A helical minibinder against a response regulatory domain-containing protein from Calditrichota bacterium

The starting design was an 86-residue, three-helix minibinder that lay along the helices of its target, a response regulatory domain-containing protein from Calditrichota bacterium. Nothing was tested at the bench: all structures and effects on binding were computed.

Target sequence: MILMLSNREKIAEMVQSDLAKEGFQVEMVTEYPDAALRLEQDVQFEIILLDFEYDKQDIFEICQNLKLQNKHRFLPIVGILSKDQFLDQLMAFEYGADDFILTPYTSWEIQLKVRSIKRIIEMSKQLRQKELMVQNLQNIQRIMVTLNHYINNALTPLSFAVQFMEQMPNDSNSKRLQTIASDTVVFVSKVLQSLQTLVDSGKVKVTQDGIYKNIMFDIEQELNQLISRSKQH

Starting binder sequence: SEELEELERQVERAEREQERQLREIAREEGLEGDEDDLFEEARAIVRGDHHHHHHHHHLIIAIIIITIFRIFRTLSLLIKFLKANS

The binder's third helix set hydrophobic side chains against the target's Met144, Leu147, Leu158, Leu177, Val188 and Leu195. Its first helix covered Ile180 and Phe187 and made salt bridges with Arg176 and Lys203, while the second approached Arg229. This design was the initial baseline. Below, replaced residues are the binder's, and their contact partners are the target's.

The first mutant had serine in place of Glu3, leucine in place of Ile60 and methionine in place of Ile71, and was predicted to be neutral. Serine gave up the first helix's salt bridge to Lys203. On the third helix, Leu60 traded Met168 for Ala161 and Met71 traded Val188 for Ile151, each exchanging one nonpolar partner for another.

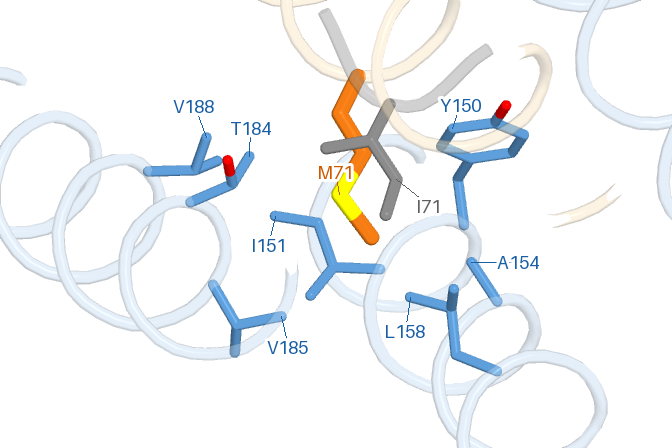
Methionine in place of Ile71 near Ile151, Ala154 and Val188, with the old side chain gray, the new one orange and target residues blue. Here and below, any dashes link polar atoms that lie close in one sampled model; only those that persist from model to model count as bonds in the text.

With aspartate in place of Glu28, tyrosine in place of Glu29 and leucine in place of Phe72, predicted binding was unchanged. Near the first helix's end, Tyr29 turned a like-charge encounter with Asp171 into a hydrogen bond, but the shorter Asp28 lost its salt bridge to Arg176. Leu72 still covered Thr184 and Phe187.

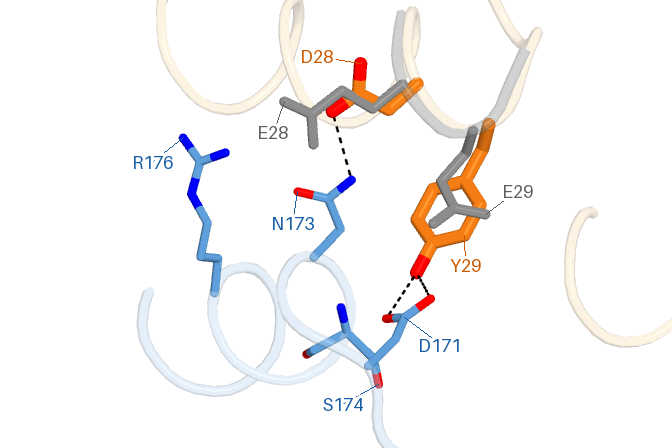
Tyrosine in place of Glu29 and aspartate in place of Glu28, beside Asp171, Asn173 and Arg176.

Arginine in place of Leu4, aspartate in place of Glu29, glutamate in place of Arg43 and leucine in place of Phe81 together scored level with the baseline. Arg4 shifted from Leu198 to Val204, Asp29 lost contact, and Glu43 removed a positive charge near Arg229. Late in the third helix, Leu81 left Ile140 and Ile219 but found Val206, Tyr212 and Ile215.

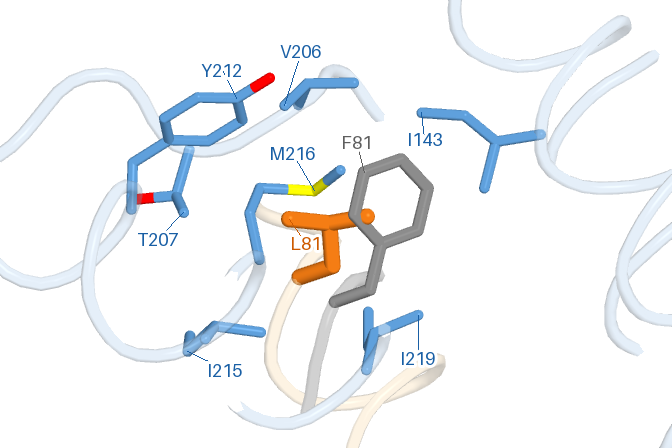
Leucine in place of Phe81, among Ile143, Tyr212, Ile215 and Met216.

A mutant with lysine in place of Glu3, tyrosine in place of Gln10, arginine in place of Ile25 and glutamine in place of Glu28 was strongly disfavored by the calculation. No reliable binding arrangement emerged. These first-helix replacements removed acidic partners of Lys203 and Arg176 and put positive charges near both, so repulsion was a plausible cause, though no replacement was tested alone.

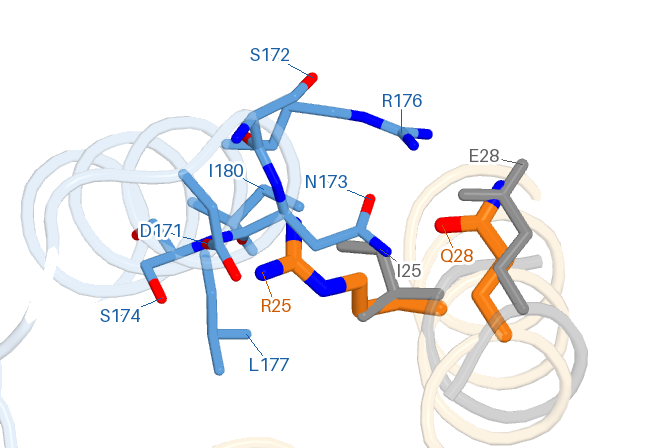
Arginine in place of Ile25 and glutamine in place of Glu28, overlaid on the baseline's pose near Asn173, Arg176 and Leu177.

Serine in place of Phe39, isoleucine in place of Glu40, tyrosine in place of Phe72 and tryptophan in place of Phe81 left predicted binding much as before. On the second helix, Ser39 exchanged packing against Arg229 for a hydrogen bond to His233, and position 40 stayed out of contact. Tyr72 kept phenylalanine's partners, whereas the bulkier Trp81 retained only Ile143 and Ile219.

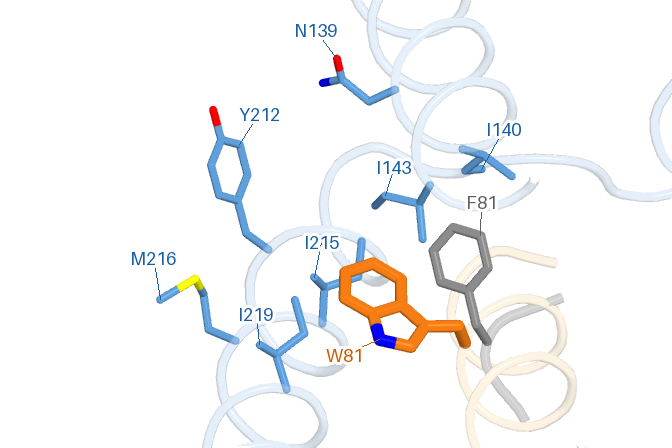
Tryptophan in place of Phe81, near Ile143 and Ile219.

Predicted binding was stronger with glutamate in place of Gln21, alanine in place of Thr74 and methionine in place of Ser86. Glu21 stayed against Ile180 and added a first-helix salt bridge to Arg176. Ala74 met Tyr150 and Ile151 as threonine had, without bringing a hydroxyl into that largely nonpolar spot, and the terminal Met86 reached Lys203. Any of these might have helped, and all three entered the new baseline.

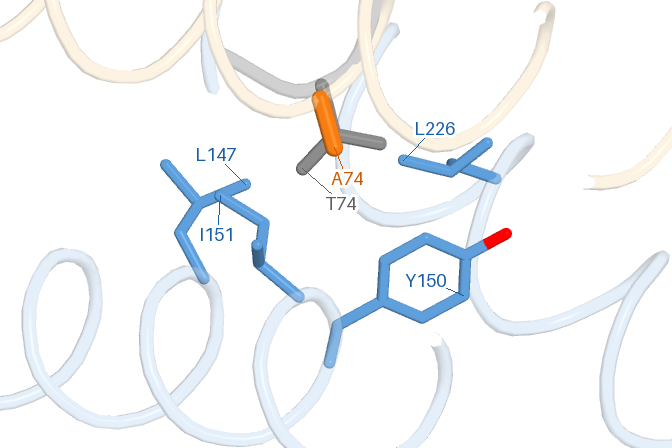
Alanine in place of Thr74, facing Tyr150 and Ile151.

The combination of valine in place of Gly33, tryptophan in place of Phe72 and lysine in place of Leu78 was predicted to be neutral. Loop position 33 remained out of contact, and Trp72 kept only Phe187. Lys78 left Met144 and Leu147, but lay along Ile151, Leu192 and Leu195 and hydrogen-bonded to Asn148, which may have made its charge tolerable.

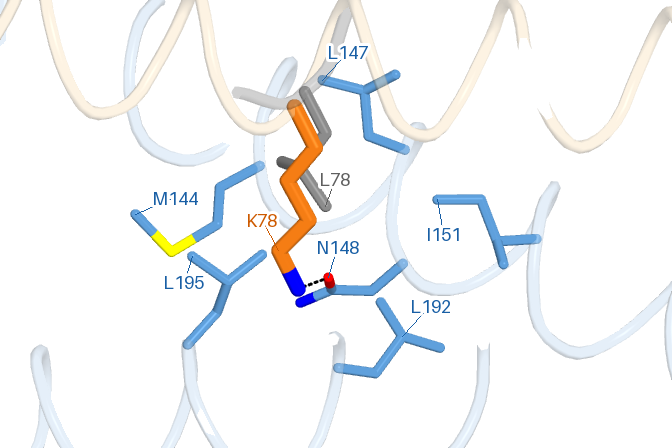
Lysine in place of Leu78, near Asn148, Ile151, Leu192 and Leu195.

Alanine in place of Ser1, aspartate in place of Glu21 and leucine in place of Ile64 were together computed to be unfavorable. The binder's first residue had little contact to lose. Asp21, shorter than glutamate, only grazed Arg176 and Ile180, while Leu64 in the third helix lost Leu158. Poorer reach at the two sites may have added up.

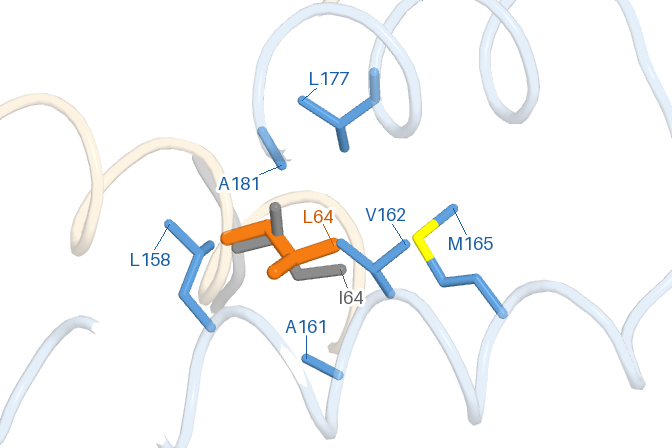
Leucine in place of Ile64, among Leu158, Ala161, Met165 and Leu177.

The calculation was indifferent to alanine in place of Glu28, glutamine in place of Glu35, methionine in place of Ile61 and phenylalanine in place of Arg70. Salt bridges from position 28 to Arg176 and from 35 to Arg229 disappeared. Perhaps in compensation, Met61 added Asn173, and Phe70 settled against Ala154, Leu223 and Leu226, where arginine had made only glancing contacts.

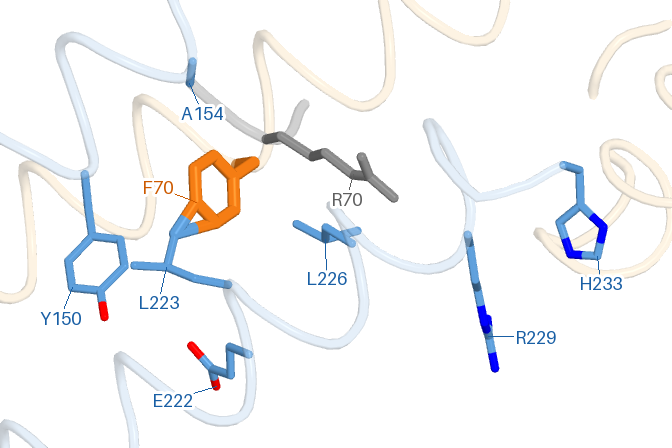
Phenylalanine in place of Arg70, near Ala154, Leu223 and Leu226.

With methionine in place of Leu22, asparagine in place of Glu29, isoleucine in place of Leu78 and tyrosine in place of Asn85, predicted binding was weaker. Met22 stayed on Ile180, but Asn29 lost the hydrogen bond to Asn173, and the β-branched Ile78 lost Met144. At the third helix's tip, Tyr85 gave up hydrogen bonds to Tyr212 and the Lys205 backbone. Which loss mattered was unclear.

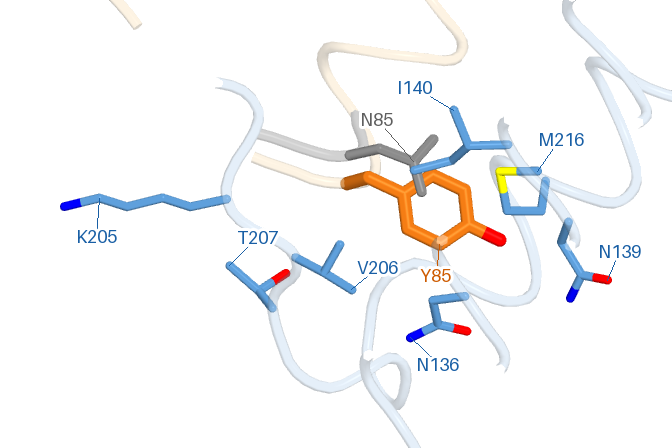
Tyrosine in place of Asn85, near Asn136, Ile140 and Met216.

A mutant carrying valine in place of Leu22, aspartate in place of Glu29, tyrosine in place of Leu78 and glutamate in place of Ala84 scored about even with the baseline. Val22 kept Ile180, Asp29 bonded to Asn173, and Glu84 added Ile219. Tyr78 lost Met144 but spread over Asn148, Ile151 and Leu192, suggesting room for a ring there.

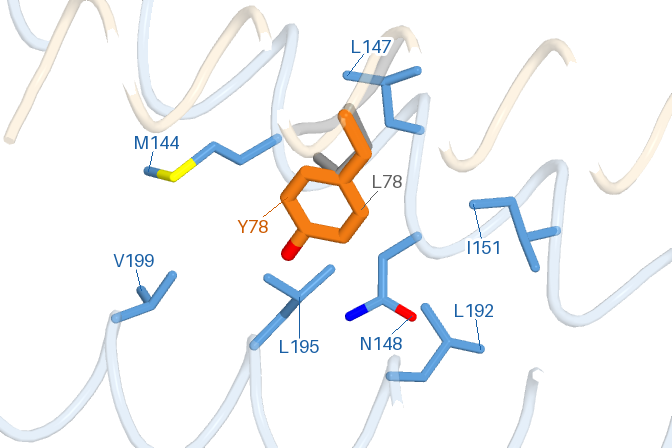
Tyrosine in place of Leu78, among Leu147, Asn148, Ile151 and Leu192.

Tryptophan in place of Glu21, aspartate in place of Glu28 and valine in place of Ile71 made no clear difference to predicted binding. Both positions on the first helix lost their salt bridges to Arg176, although Trp21 lay against that arginine, perhaps substituting for them. The smaller Val71 held Leu155 and Val188 but lost Ala154.

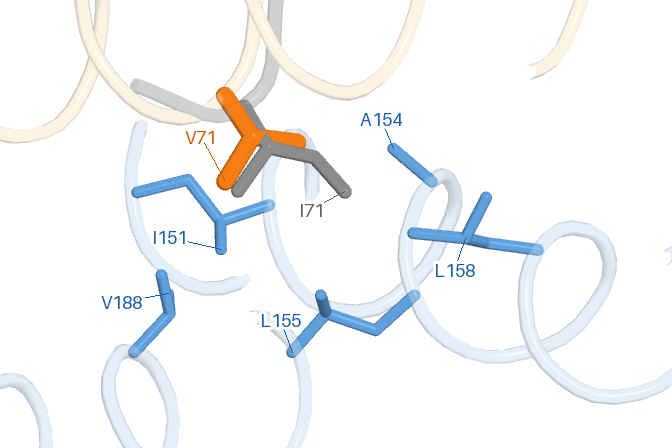
Valine in place of Ile71, near Ala154, Leu155 and Val188.

Histidine in place of Ile68, lysine in place of Arg73 and isoleucine in place of Asn85, all on the third helix, were jointly predicted to be neutral. His68 surrendered packing against Leu158 and Ala181, and the contacts did not explain why this was tolerated. Lys73 added Leu226 while remaining near the like-charged Arg229. Ile85 lost the hydrogen bond to Tyr212 but kept the backbone bond to Lys205.

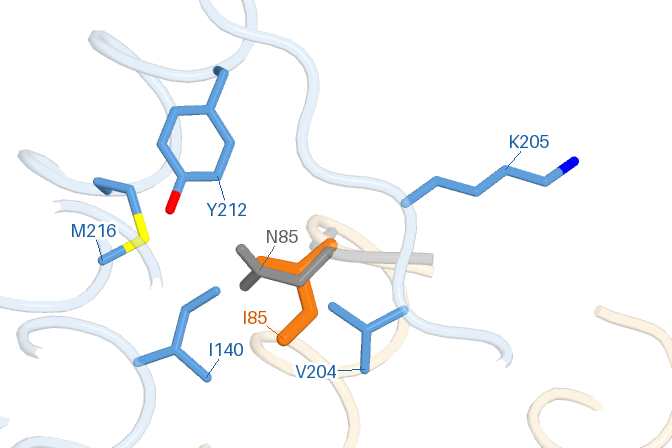
Isoleucine in place of Asn85, near Ile140, Lys205 and Tyr212.

Lysine in place of Arg70, arginine in place of Leu75, methionine in place of Leu78 and histidine in place of Phe81 scored far below the baseline. The model could not place this binder with confidence. Arg75 put a charge where leucine had nestled among Ile151, Val188 and Val191, and His81 brought polarity to another hydrophobic patch. Burying such groups was the likely penalty, though neither was isolated.

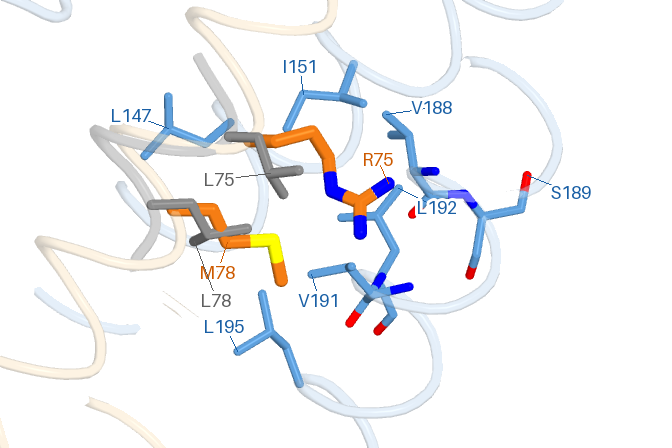
Methionine in place of Leu78 and arginine in place of Leu75, overlaid on the baseline's pose near Leu147, Ile151, Val188 and Val191.

Predicted binding held steady with glutamine in place of Arg43, isoleucine in place of Thr67 and glutamate in place of Arg70. Gln43 lost the second helix's hydrogen bond to the Gln232 backbone. Possibly offsetting this, Ile67 extended its packing to Pro157, and Glu70 hydrogen-bonded to Tyr150 and His233.

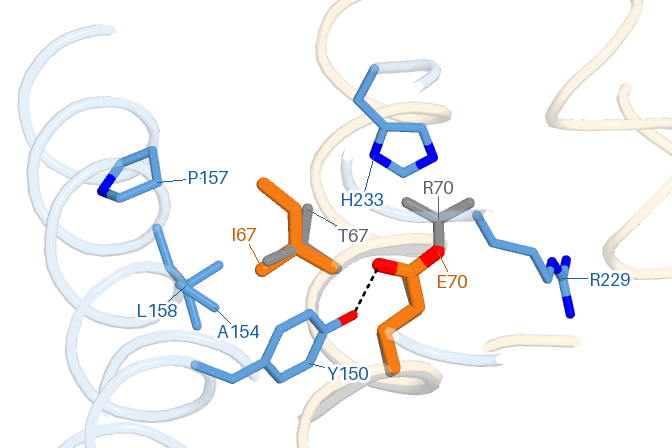
Isoleucine in place of Thr67 and glutamate in place of Arg70, near Tyr150, Pro157 and His233.

A mutant with leucine in place of Ile25, isoleucine in place of Phe72 and leucine in place of Phe81 was neither favored nor disfavored by the calculation. Each new side chain kept its predecessor's partners, suggesting that the two third-helix positions did not need aromatic rings. Glu21 lost its bridge to Arg176 without evident cost.

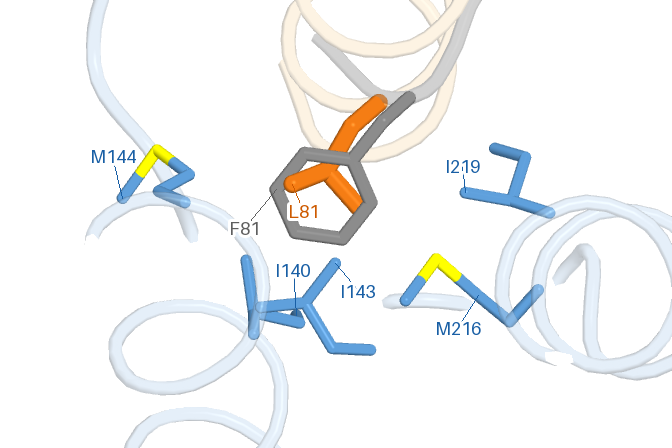
Leucine in place of Phe81, among Ile140, Ile143, Met144, Met216 and Ile219.

Leucine in place of Ala26, methionine in place of Ile64, isoleucine in place of Phe81 and serine in place of Met86 were together predicted to be beneficial. Position 26 stayed off the target. Met64 kept Leu158, Ala161, Met165 and Leu177, Ile81 kept its partners except Ile140, and Ser86 let go of Lys203. Flexible methionine may have fitted better, and the binder's Arg70 and Leu82 gained packing, but the contacts gave no clear explanation. This mutant became the baseline.

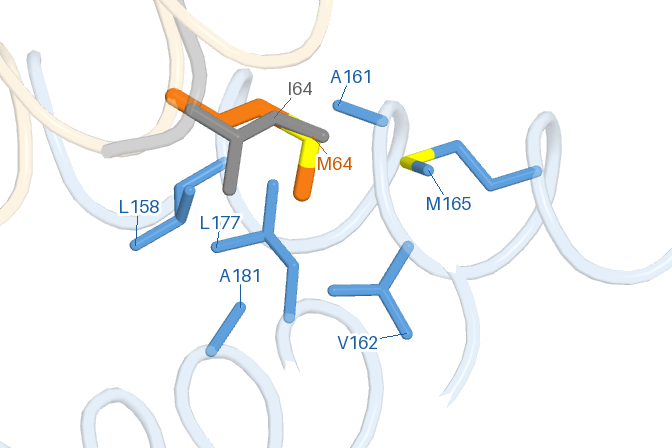
Methionine in place of Ile64, among Leu158, Ala161, Met165 and Leu177.

With tyrosine in place of Gln18, methionine in place of Ile60 and tryptophan in place of Phe72, the design scored much like the baseline. On the first helix, Tyr18 moved a hydrogen bond from Thr184 to Asp183. Met60 swapped Met165 for Phe164, and Trp72 preserved the packing on Thr184 and Phe187.

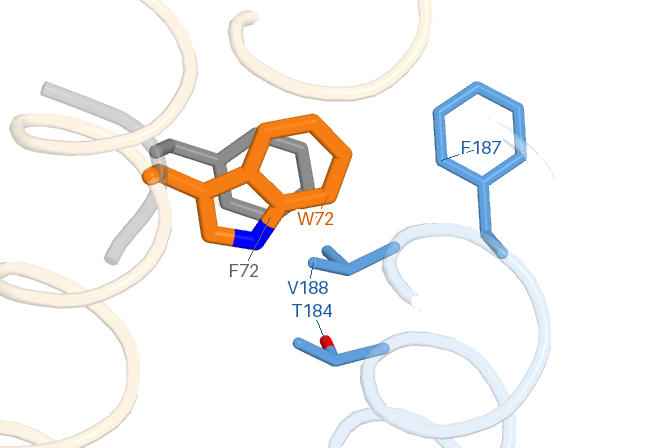
Tryptophan in place of Phe72 near Thr184 and Phe187, with the baseline binder overlaid on the mutant's pose.

The best design was therefore that baseline, which scored above the start and had a confidently predicted interface. It carried forward Glu21, Leu26, Met64, Ala74 and Ile81, position 86 having returned to serine.

Final binder sequence: SEELEELERQVERAEREQERELREILREEGLEGDEDDLFEEARAIVRGDHHHHHHHHHLIIAIMIITIFRIFRALSLLIKILKANS

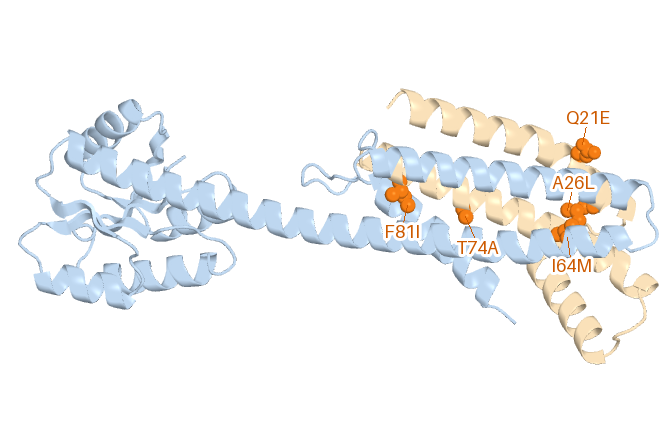
The final complex, with the target pale blue, the binder pale orange and side chains differing from the start as orange spheres.

Overall, the predictions favored a long hydrophobic face on the binder's third helix: methionine at 64 against Leu158 and Leu177, aliphatic residues at 71 and 75 around Val188, alanine at 74 by Tyr150, leucine at 78 and 82 against Met144 and Leu195, and isoleucine at 81 between Ile143 and Ile219. Positions 72 and 81 accepted both aliphatic and aromatic side chains, and 70 and 78 tolerated varied chemistry. On the first helix, the favored designs had nonpolar residues over Ile180, Phe187 and Leu177, and glutamates facing Arg176 and Lys203, although several of those salt bridges were dispensable.

The calculations argued most strongly against positive charges beside Arg176 and Lys203, and against arginine at 75 combined with histidine at 81. Aspartate at 21 with leucine at 64, and isoleucine at 78 with tyrosine at 85, appeared in designs with weaker predicted binding. Because every replacement came in a group, these preferences remained inferences about combinations.